# Side-chain replacements in a minibinder against a DUF732 domain-containing protein

Our target is a DUF732 domain-containing protein from Mycobacteriaceae.

Here is the target sequence: MLGAPVAHADNVGYLVNVTVRPGYNFANADQALAYGYGVCDKIAAGRSYAQLVGDIKSDFNTSDEFQASYLISQSAQELCPAQIWQLRNSAAGYVGAPG

And here is the starting minibinder, 82 residues long: SNDDDGDGSYNNEAIIKLIDIIVYIIENYPVKEAIKYKKMVKKQLKKLGAKKKHAKLLRKIRKKLDDPELIKLIDELIEIAQ

Modelled complex:
Amino acid sequence: MLGAPVAHADNVGYLVNVTVRPGYNFANADQALAYGYGVCDKIAAGRSYAQLVGDIKSDFNTSDEFQASYLISQSAQELCPAQIWQLRNSAAGYVGAPG
Amino acid sequence: SNDDDGDGSYNNEAIIKLIDIIVYIIENYPVKEAIKYKKMVKKQLKKLGAKKKHAKLLRKIRKKLDDPELIKLIDELIEIAQ
């Protein structure tokens, strides 16, 4: 890898962004981070964007597509940016239900 | 029973959790790194409508600090909430 190295995780950016959005209800910073790194692990294991949306809808008892997509994007973008293209490739053609 | 500002609207819960994140930042990052998030945290506290009761929590955090740059950060957050 040449030039800038793979971006390191930004735990604080993730925490601020997901904490100020209502509905996730993480009890503390450690639980919020564990969830986000869990999303990263699922991406690395080959879980698709659609599967991740389903996971979040189930975990948070929501049908809100943006609630799911936001948490996925914040997890990947802030905690595992090297995996963003894998995630985006799996999202090709995804059609979400309206809320 | 939950319409009063003192009884924990969703904004109050988010503000409390953000204050917990501020404590996490202070406890887990060097002062120089923690200060980089000052603008983000100030913006979010203002957007969420932080109030005098949240300033009270921030003052408790301030009492535990000895670094002047962290004290300045907390004082700026207290001003937003006050």
């Amino acid at each position: 890898m040449l030039g800038a190295p793979v971006a390191h995780a930004d735990n604080v950016g993730y925490l601020v962004n997901v904490t100020v959005r209502p509905g996730y209800n993480f009890a503390n910073a450690d639980q919020a981070l564990a969830y986000g790194y869990g999303v990263c692990d699922k991406i690395a294991a080959g879980r698709s964007y659609a599967q991740l949306v389903g996971d979040i809808k189930s975990d948070f008892n929501t049908s809100d597509e943006f609630q799911a997509s936001y948490l996925i994007s914040q997890s990947a973008q802030e905690l595992c940016p090297a995996q963003i293209w894998q995630l985006r490739n799996s999202a090709a053609g995804y059609v979400g239900a309206p809320g | 029973s939950n319409d009063d500002d003192g009884d924990g609207s969703y904004n109050n819960e988010a503000i409390i959790k953000l204050i917990d994140i501020i404590v996490y930042i202070i406890e887990n990052y060097p002062v120089k790194e923690a200060i980089k998030y000052k603008k983000m945290v100030k913006k979010q506290l203002k957007k969420l409508g932080a109030k005098k009761k949240h300033a009270k929590l921030l003052r408790k955090i301030r009492k535990k600090l000895d670094d002047p740059e962290l004290i300045k950060l907390i004082d700026e957050l207290i001003e937003i909430a006050q």

All the structures and binding outcomes we discuss are computed predictions, not laboratory measurements.

## 1. K38L/Q44M

Following K38L/Q44M, both in the binder's second helix, predicted binding to the target is enhanced over the starting design. The binder's Gln44 rests against target Val16, whereas Met44 reaches both Val16 and Val20. A flexible, nonpolar side chain plausibly suits these valines, which lie a helical turn apart. Position 38 makes no lasting target contact as lysine or leucine, but the replacements arrive together, so we cannot divide the credit. We keep both, and this candidate becomes the reference, our best design so far.

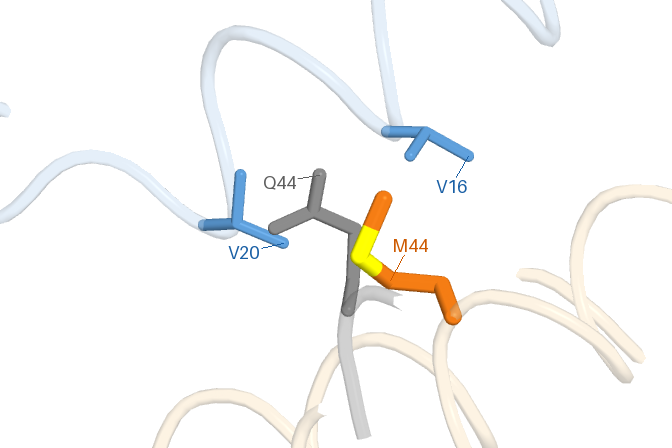
Here is Q44M beside target Val16 and Val20, with the old side chain gray, the new one orange and the target's residues blue. In every panel, a dashed line is a polar contact in that particular model; the text counts only contacts that most of the models share.

## 2. K17R/I25V

Our calculations indicate that K17R/I25V, in the first helix, disfavors complex formation. The binder's Arg17 preserves the lysine's contact with target Thr19 and its hydrogen bond to the Phe26 backbone, and adds Asn25. Binder Val25 still meets target Val12, and binder Ile21 gains target Val16. So the contacts don't explain the loss, although the smaller valine may bury less surface. The reference stays.

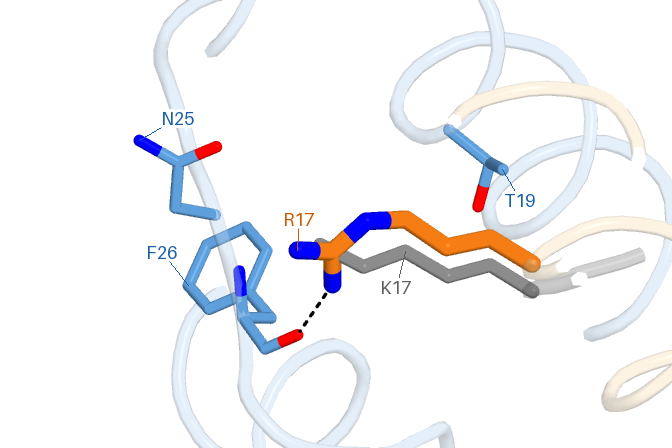
We see K17R with target Thr19, Asn25 and Phe26.

## 3. K17Q/I21Y

Should K17Q/I21Y be adopted, we expect the target to be held more weakly. In the binder's first helix, Tyr21 retains isoleucine's contacts with target Leu15 and Thr19, reaches Ala29 and hydrogen-bonds to Thr19. Binder Gln17, however, stays against target Thr19 without the lysine's hydrogen bond to the Phe26 backbone. That bond may matter here, or tyrosine may fit less comfortably than its contacts suggest. We keep neither replacement.

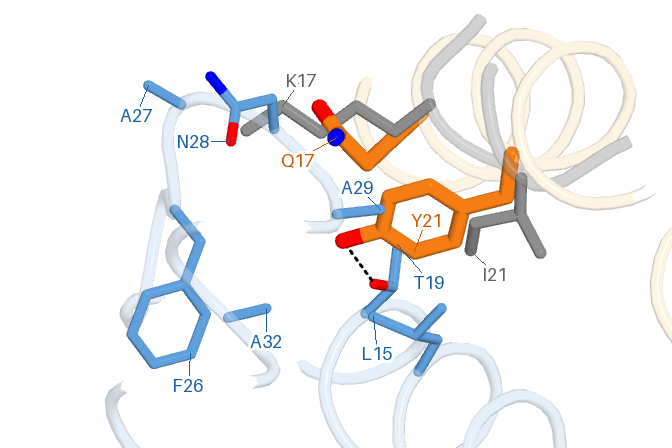
I21Y and K17Q appear among target residues including Leu15, Thr19, Phe26 and Ala29.

## 4. I25A/M44H

The complex with the binder bearing I25A/M44H is likely looser than with the reference, according to the model. Binder Ala25 only grazes target Val12, where isoleucine sits snugly, and binder His44 keeps target Val20 but loses Val16. The binder also shifts, separating its Ile21 from target Thr19 and its Tyr24 from target Leu33. Thinning the nonpolar contact on both helices at once probably unsettles the interface, and we leave this candidate behind.

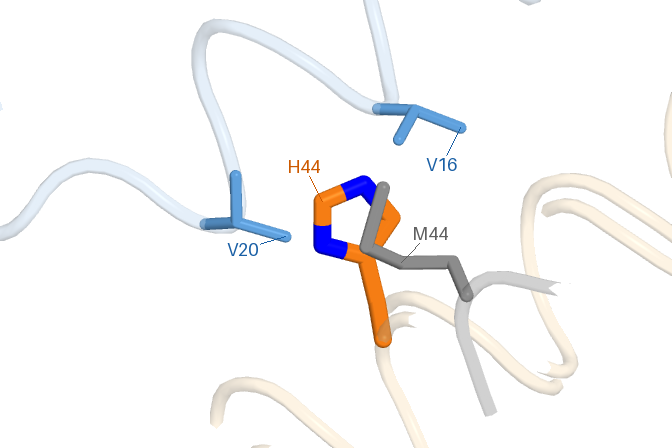
This view shows M44H next to target Val16 and Val20.

## 5. Y10F/L18V

Following Y10F/L18V, in the first helix, modelled binding is reduced. Lacking the hydroxyl, binder Phe10 gives up tyrosine's hydrogen bond to the target's Val20 backbone, but leans on Val20 as well as Pro22. Binder Leu18 lies against target Val16, Thr19 and Val20, while Val18 merely brushes the last two. Valine may be too short for that gap, though this pair alone cannot tell us. The reference is unchanged.

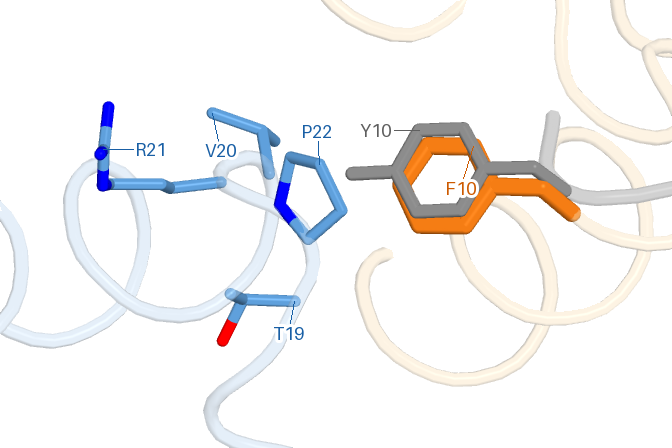
Y10F is drawn with target Thr19, Val20, Arg21 and Pro22.

## 6. L18I/Y24F

Our calculations indicate that L18I/Y24F strongly disfavors complex formation. The binder can no longer be placed reliably, so we have only the old contacts to reason from. In the reference, its Tyr24 lies against target Leu15, Ala29 and Leu33 and hydrogen-bonds to Asn11. Phenylalanine keeps the ring but has no hydroxyl to offer. Isoleucine at binder position 18 moves a branch toward the backbone, opposite target Val16, Thr19 and Val20. Either could disturb the fit, and we discard both.

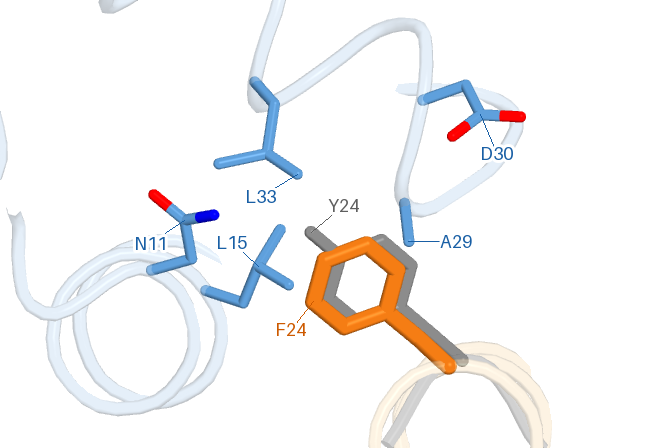
Around Y24F we see target Asn11, Leu15, Ala29 and Leu33.

## 7. K17I/Y24S/Y29W

Should K17I/Y24S/Y29W be adopted, the target is predicted to be held far more weakly. No dependable arrangement of the complex emerges. On the binder, Ile17 cannot reproduce lysine's hydrogen bond to target Phe26, Ser24 lacks the ring that covers target Leu15, Ala29 and Leu33, and Trp29 enlarges a loop residue resting on target Val12. Losing the ring seems costly, but all three are suspects, and none goes forward.

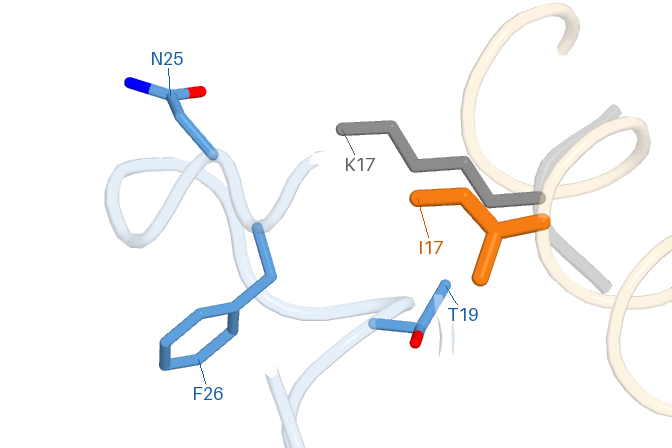
K17I is overlaid on the reference's pose, near target Thr19, Asn25 and Phe26.

## 8. L18W/I25L/Y37W

With L18W/I25L/Y37W, the modelled complex is likely much looser than with the reference. Its geometry is too uncertain for us to read new contacts. In the reference, binder Leu18 meets target Val16, Thr19 and Val20, while binder Ile25 and Tyr37 approach target Val12 from the first and second helices. Two tryptophans may be too bulky against these small side chains. We stay with the reference.

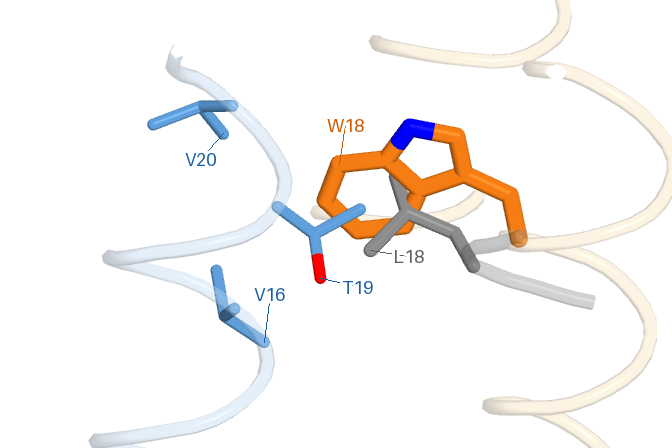
Here L18W is shown with target Val16, Thr19 and Val20.

## 9. Y29R/Y37H

Following Y29R/Y37H, computed binding is reduced. In the binder's loop, Arg29 trades tyrosine's contact with target Val12 for a hydrogen bond to Asn11. Binder His37 remains against target Val12 and adds a hydrogen bond to Asp10. Why don't the new bonds help? Exposed polar groups already bond well to water, so they may not repay the loss of aromatic cover over a valine. We set this candidate aside.

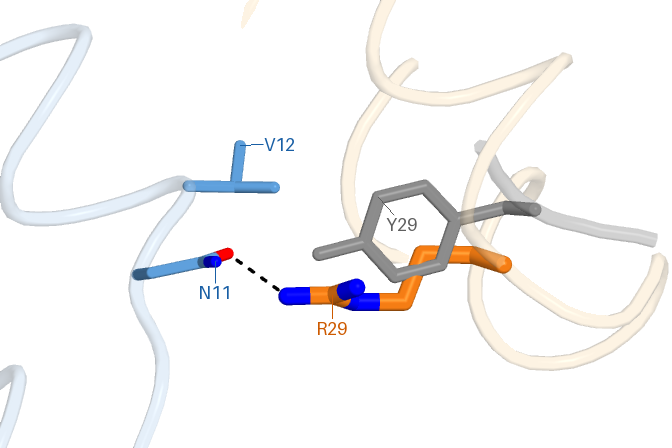
This close-up shows Y29R with target Asn11 and Val12.

## 10. L18I/Y29H

Our calculations indicate that L18I/Y29H disfavors complex formation. Binder Ile18 reaches the same target residues as leucine: Val16, Thr19 and Val20. But binder His29 only skims target Asn11 and Val12, and binder Lys17 loses its hydrogen bond to the target's Phe26 backbone. Again, uncovering Val12 is a plausible cost. Since the binder still docks with L18I here, that replacement alone probably doesn't explain the larger loss in candidate 6. The reference holds.

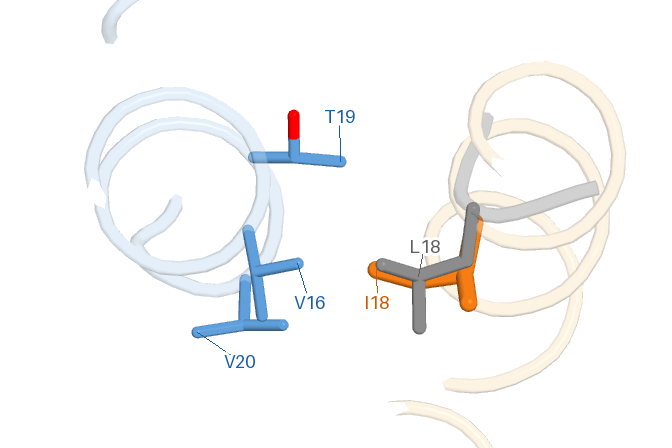
We see L18I alongside target Val16, Thr19 and Val20.

## 11. I21W/Y37I

Should I21W/Y37I be adopted, we expect a far weaker hold on the target. The prediction offers no trustworthy placement for this binder. In the reference, its Ile21 sits against target Leu15 and Thr19, where tryptophan may be too large, a reading consistent with the earlier loss involving tyrosine there. Binder position 37 also loses the ring that meets target Val12. We cannot separate these effects, and we take neither replacement.

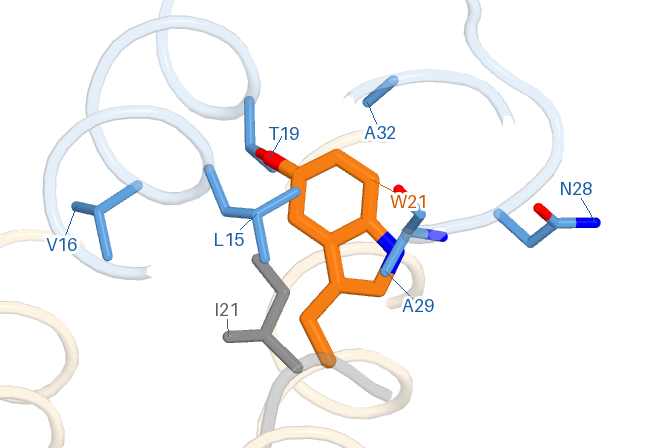
I21W appears with target residues including Leu15, Val16, Thr19 and Ala29.

## 12. S9K/Y10F

The complex with the binder bearing S9K/Y10F is likely tighter than with the reference, by our prediction. Binder Phe10 gives up the hydrogen bond to the target's Val20 backbone and lies along Val20, Arg21 and Pro22, where a fully nonpolar ring may settle better. Binder position 9 has no persistent target contact before or after, though lysine could act through charge or helix stability. Candidate 5 also carries Y10F, so L18V now looks the likelier liability there. We keep both replacements in a new reference.

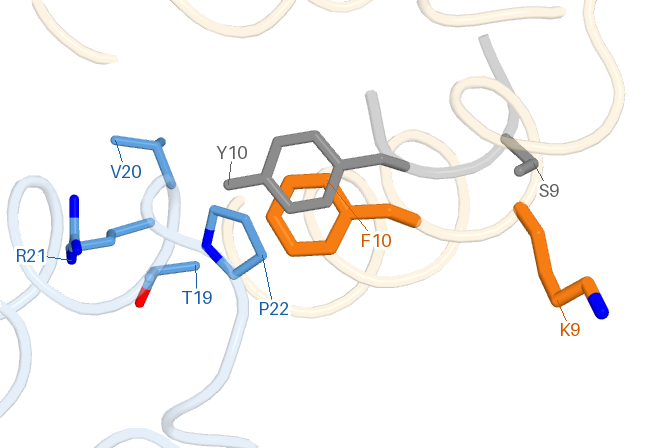
Y10F and S9K are shown with target Thr19, Val20, Arg21 and Pro22.

## 13. A14M/D20Q

Following A14M/D20Q, in the first helix, predicted binding is sharply reduced. Binder Ala14 hardly reaches target Thr19, whereas Met14 extends to Val20 and Pro22. Binder Gln20 brushes target Ala27, where the aspartate has no regular partner. Meanwhile, binder Phe10 loses target Val20, and binder Tyr24 no longer rests against target Asn11. Methionine may compete with Phe10 for the same patch, although these contacts scarcely explain so large a drop. We retain the reference.

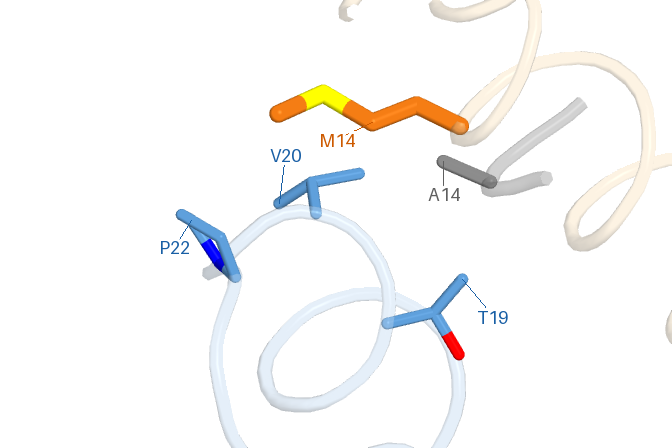
Here is A14M with target Thr19, Val20 and Pro22.

## 14. K17M/M44Q/E69D

Our calculations indicate that K17M/M44Q/E69D favors complex formation. Binder Met17 keeps target Thr19 and exchanges the hydrogen bond to Phe26 for contact with Asn28. So that bond is dispensable in this setting, perhaps because a long, uncharged chain suits the target's loop. Binder position 44 returns to glutamine and meets target Val16 and Val20, where the reference's methionine now reaches only Val20. That cautions us against crediting methionine for candidate 1. Position 69, in the binder's fourth helix, has no sustained target contact either way. All three replacements enter the reference, their separate effects unresolved.

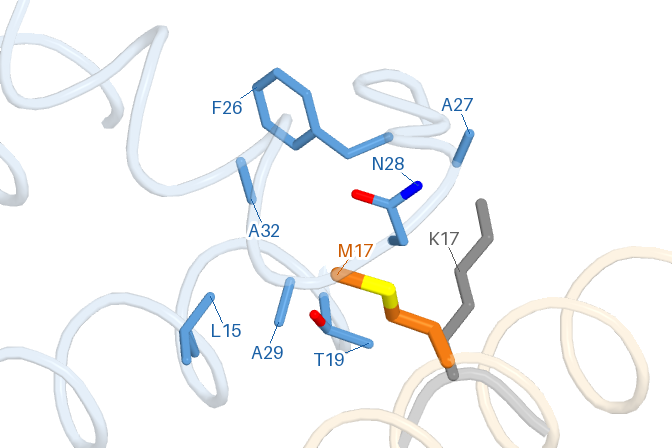
K17M is drawn among target residues including Thr19, Phe26 and Asn28.

## 15. I21S/I25M

Should I21S/I25M be adopted, the target is expected to be held much more weakly. We get no reliable bound structure. In the reference, binder Ile21 covers target Leu15 and Thr19, and binder Ile25 meets target Val12. A small, polar serine probably leaves the middle of this surface poorly filled, and methionine swaps a compact side chain for a flexible one. Neither is carried forward.

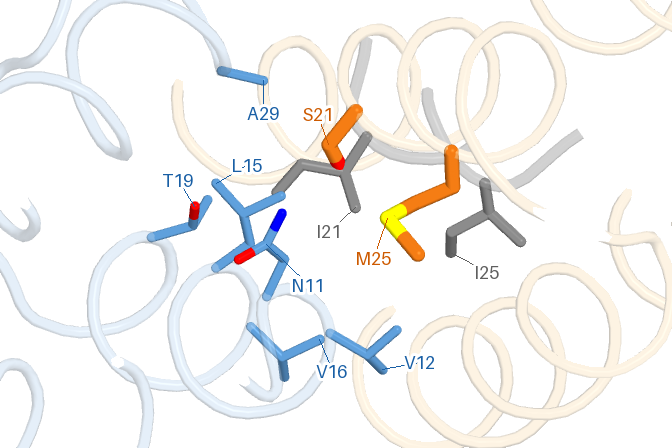
We see I21S and I25M with target residues including Val12, Leu15 and Thr19.

## 16. Y24S/Y37W

With Y24S/Y37W, the computed complex is likely far looser than with the reference. The binder's position is again unresolved. Serine removes the ring and outlying hydroxyl with which binder Tyr24 engages target Asn11, Leu15, Ala29 and Leu33, while binder Trp37 adds bulk where tyrosine meets target Val12. Each replacement has already figured in a large predicted loss, but never alone, so either may contribute. The reference stands.

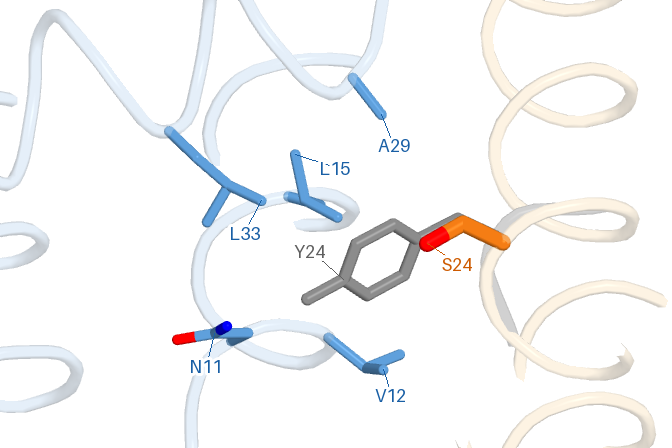
Y24S is superimposed on the reference's pose, beside target Asn11, Leu15, Ala29 and Leu33.

## 17. E13N/Y37I

Following E13N/Y37I, modelled binding is greatly reduced. In the binder's first helix, Glu13 has a glancing contact with target Asn25, which Asn13 doesn't maintain. Binder Ile37 still meets target Val12, as tyrosine does. Such modest differences don't account for the result, though the lost charge or the lost ring may matter. We decline this candidate.

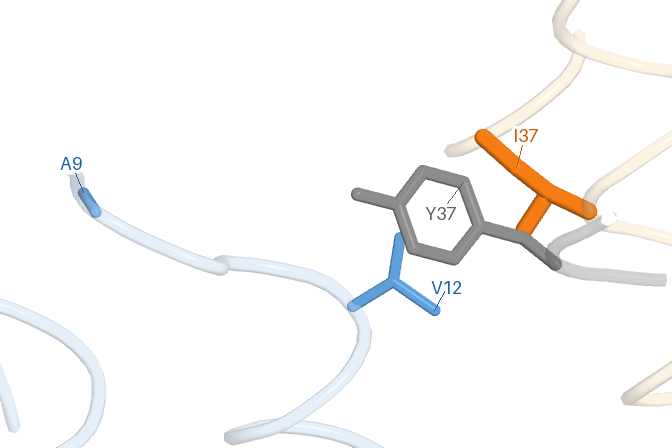
This view shows Y37I with target Ala9 and Val12.

## The resulting design and what the target asks for

Our best design overall is candidate 14. It carries S9K/Y10F/K17M/K38L/E69D, with position 44 back at its original glutamine. It is predicted to bind far better than the starting design, and its interface is modelled with confidence.

Here is its sequence: SNDDDGDGKFNNEAIIMLIDIIVYIIENYPVKEAIKYLKMVKKQLKKLGAKKKHAKLLRKIRKKLDDPDLIKLIDELIEIAQ

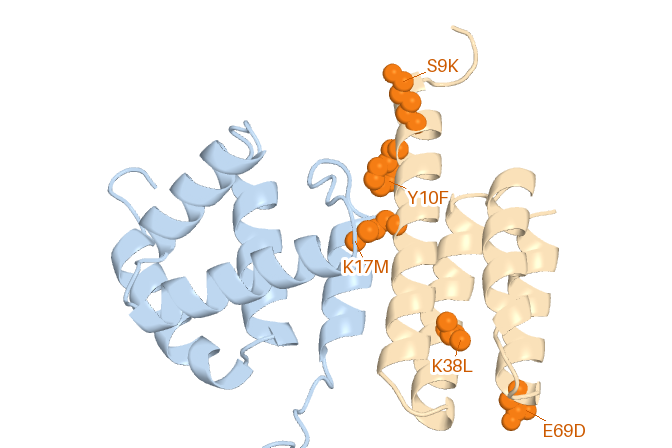
The whole final complex has the target in pale blue, the binder in pale orange and the side chains that differ from the start as orange spheres.

So what should we take away? Because the replacements come in groups, our lessons about single positions are inferences. The predictions favor a largely nonpolar binder face along the target's Val12, Leu15, Val16, Thr19 and Val20. At its center, they favor medium-sized aliphatic side chains: binder Leu18 on target Thr19, Ile21 on target Leu15 and Thr19, and Ile25 on target Val12.

Around that center, they favor aromatic rings. Binder Phe10 lies along target Val20 to Pro22, and binder Tyr29 and Tyr37 flank target Val12. Binder Tyr24 spans target Leu15, Ala29 and Leu33 while hydrogen-bonding to Asn11. Toward the target's loop, binder Met17 and Asp20 meet target Asn28, with the aspartate also hydrogen-bonding to the target's Ala29 backbone. From the second helix, binder Met40 covers target Val16, and either glutamine or methionine at position 44 can reach target Val20.

Finally, the predictions argue against shrinking the binder's central side chains, putting bulky rings at 18 or 21, replacing the tyrosines at 24, 29 or 37, and possibly crowding position 14. On this target, they favor close nonpolar fit over extra hydrogen bonds gained at its expense.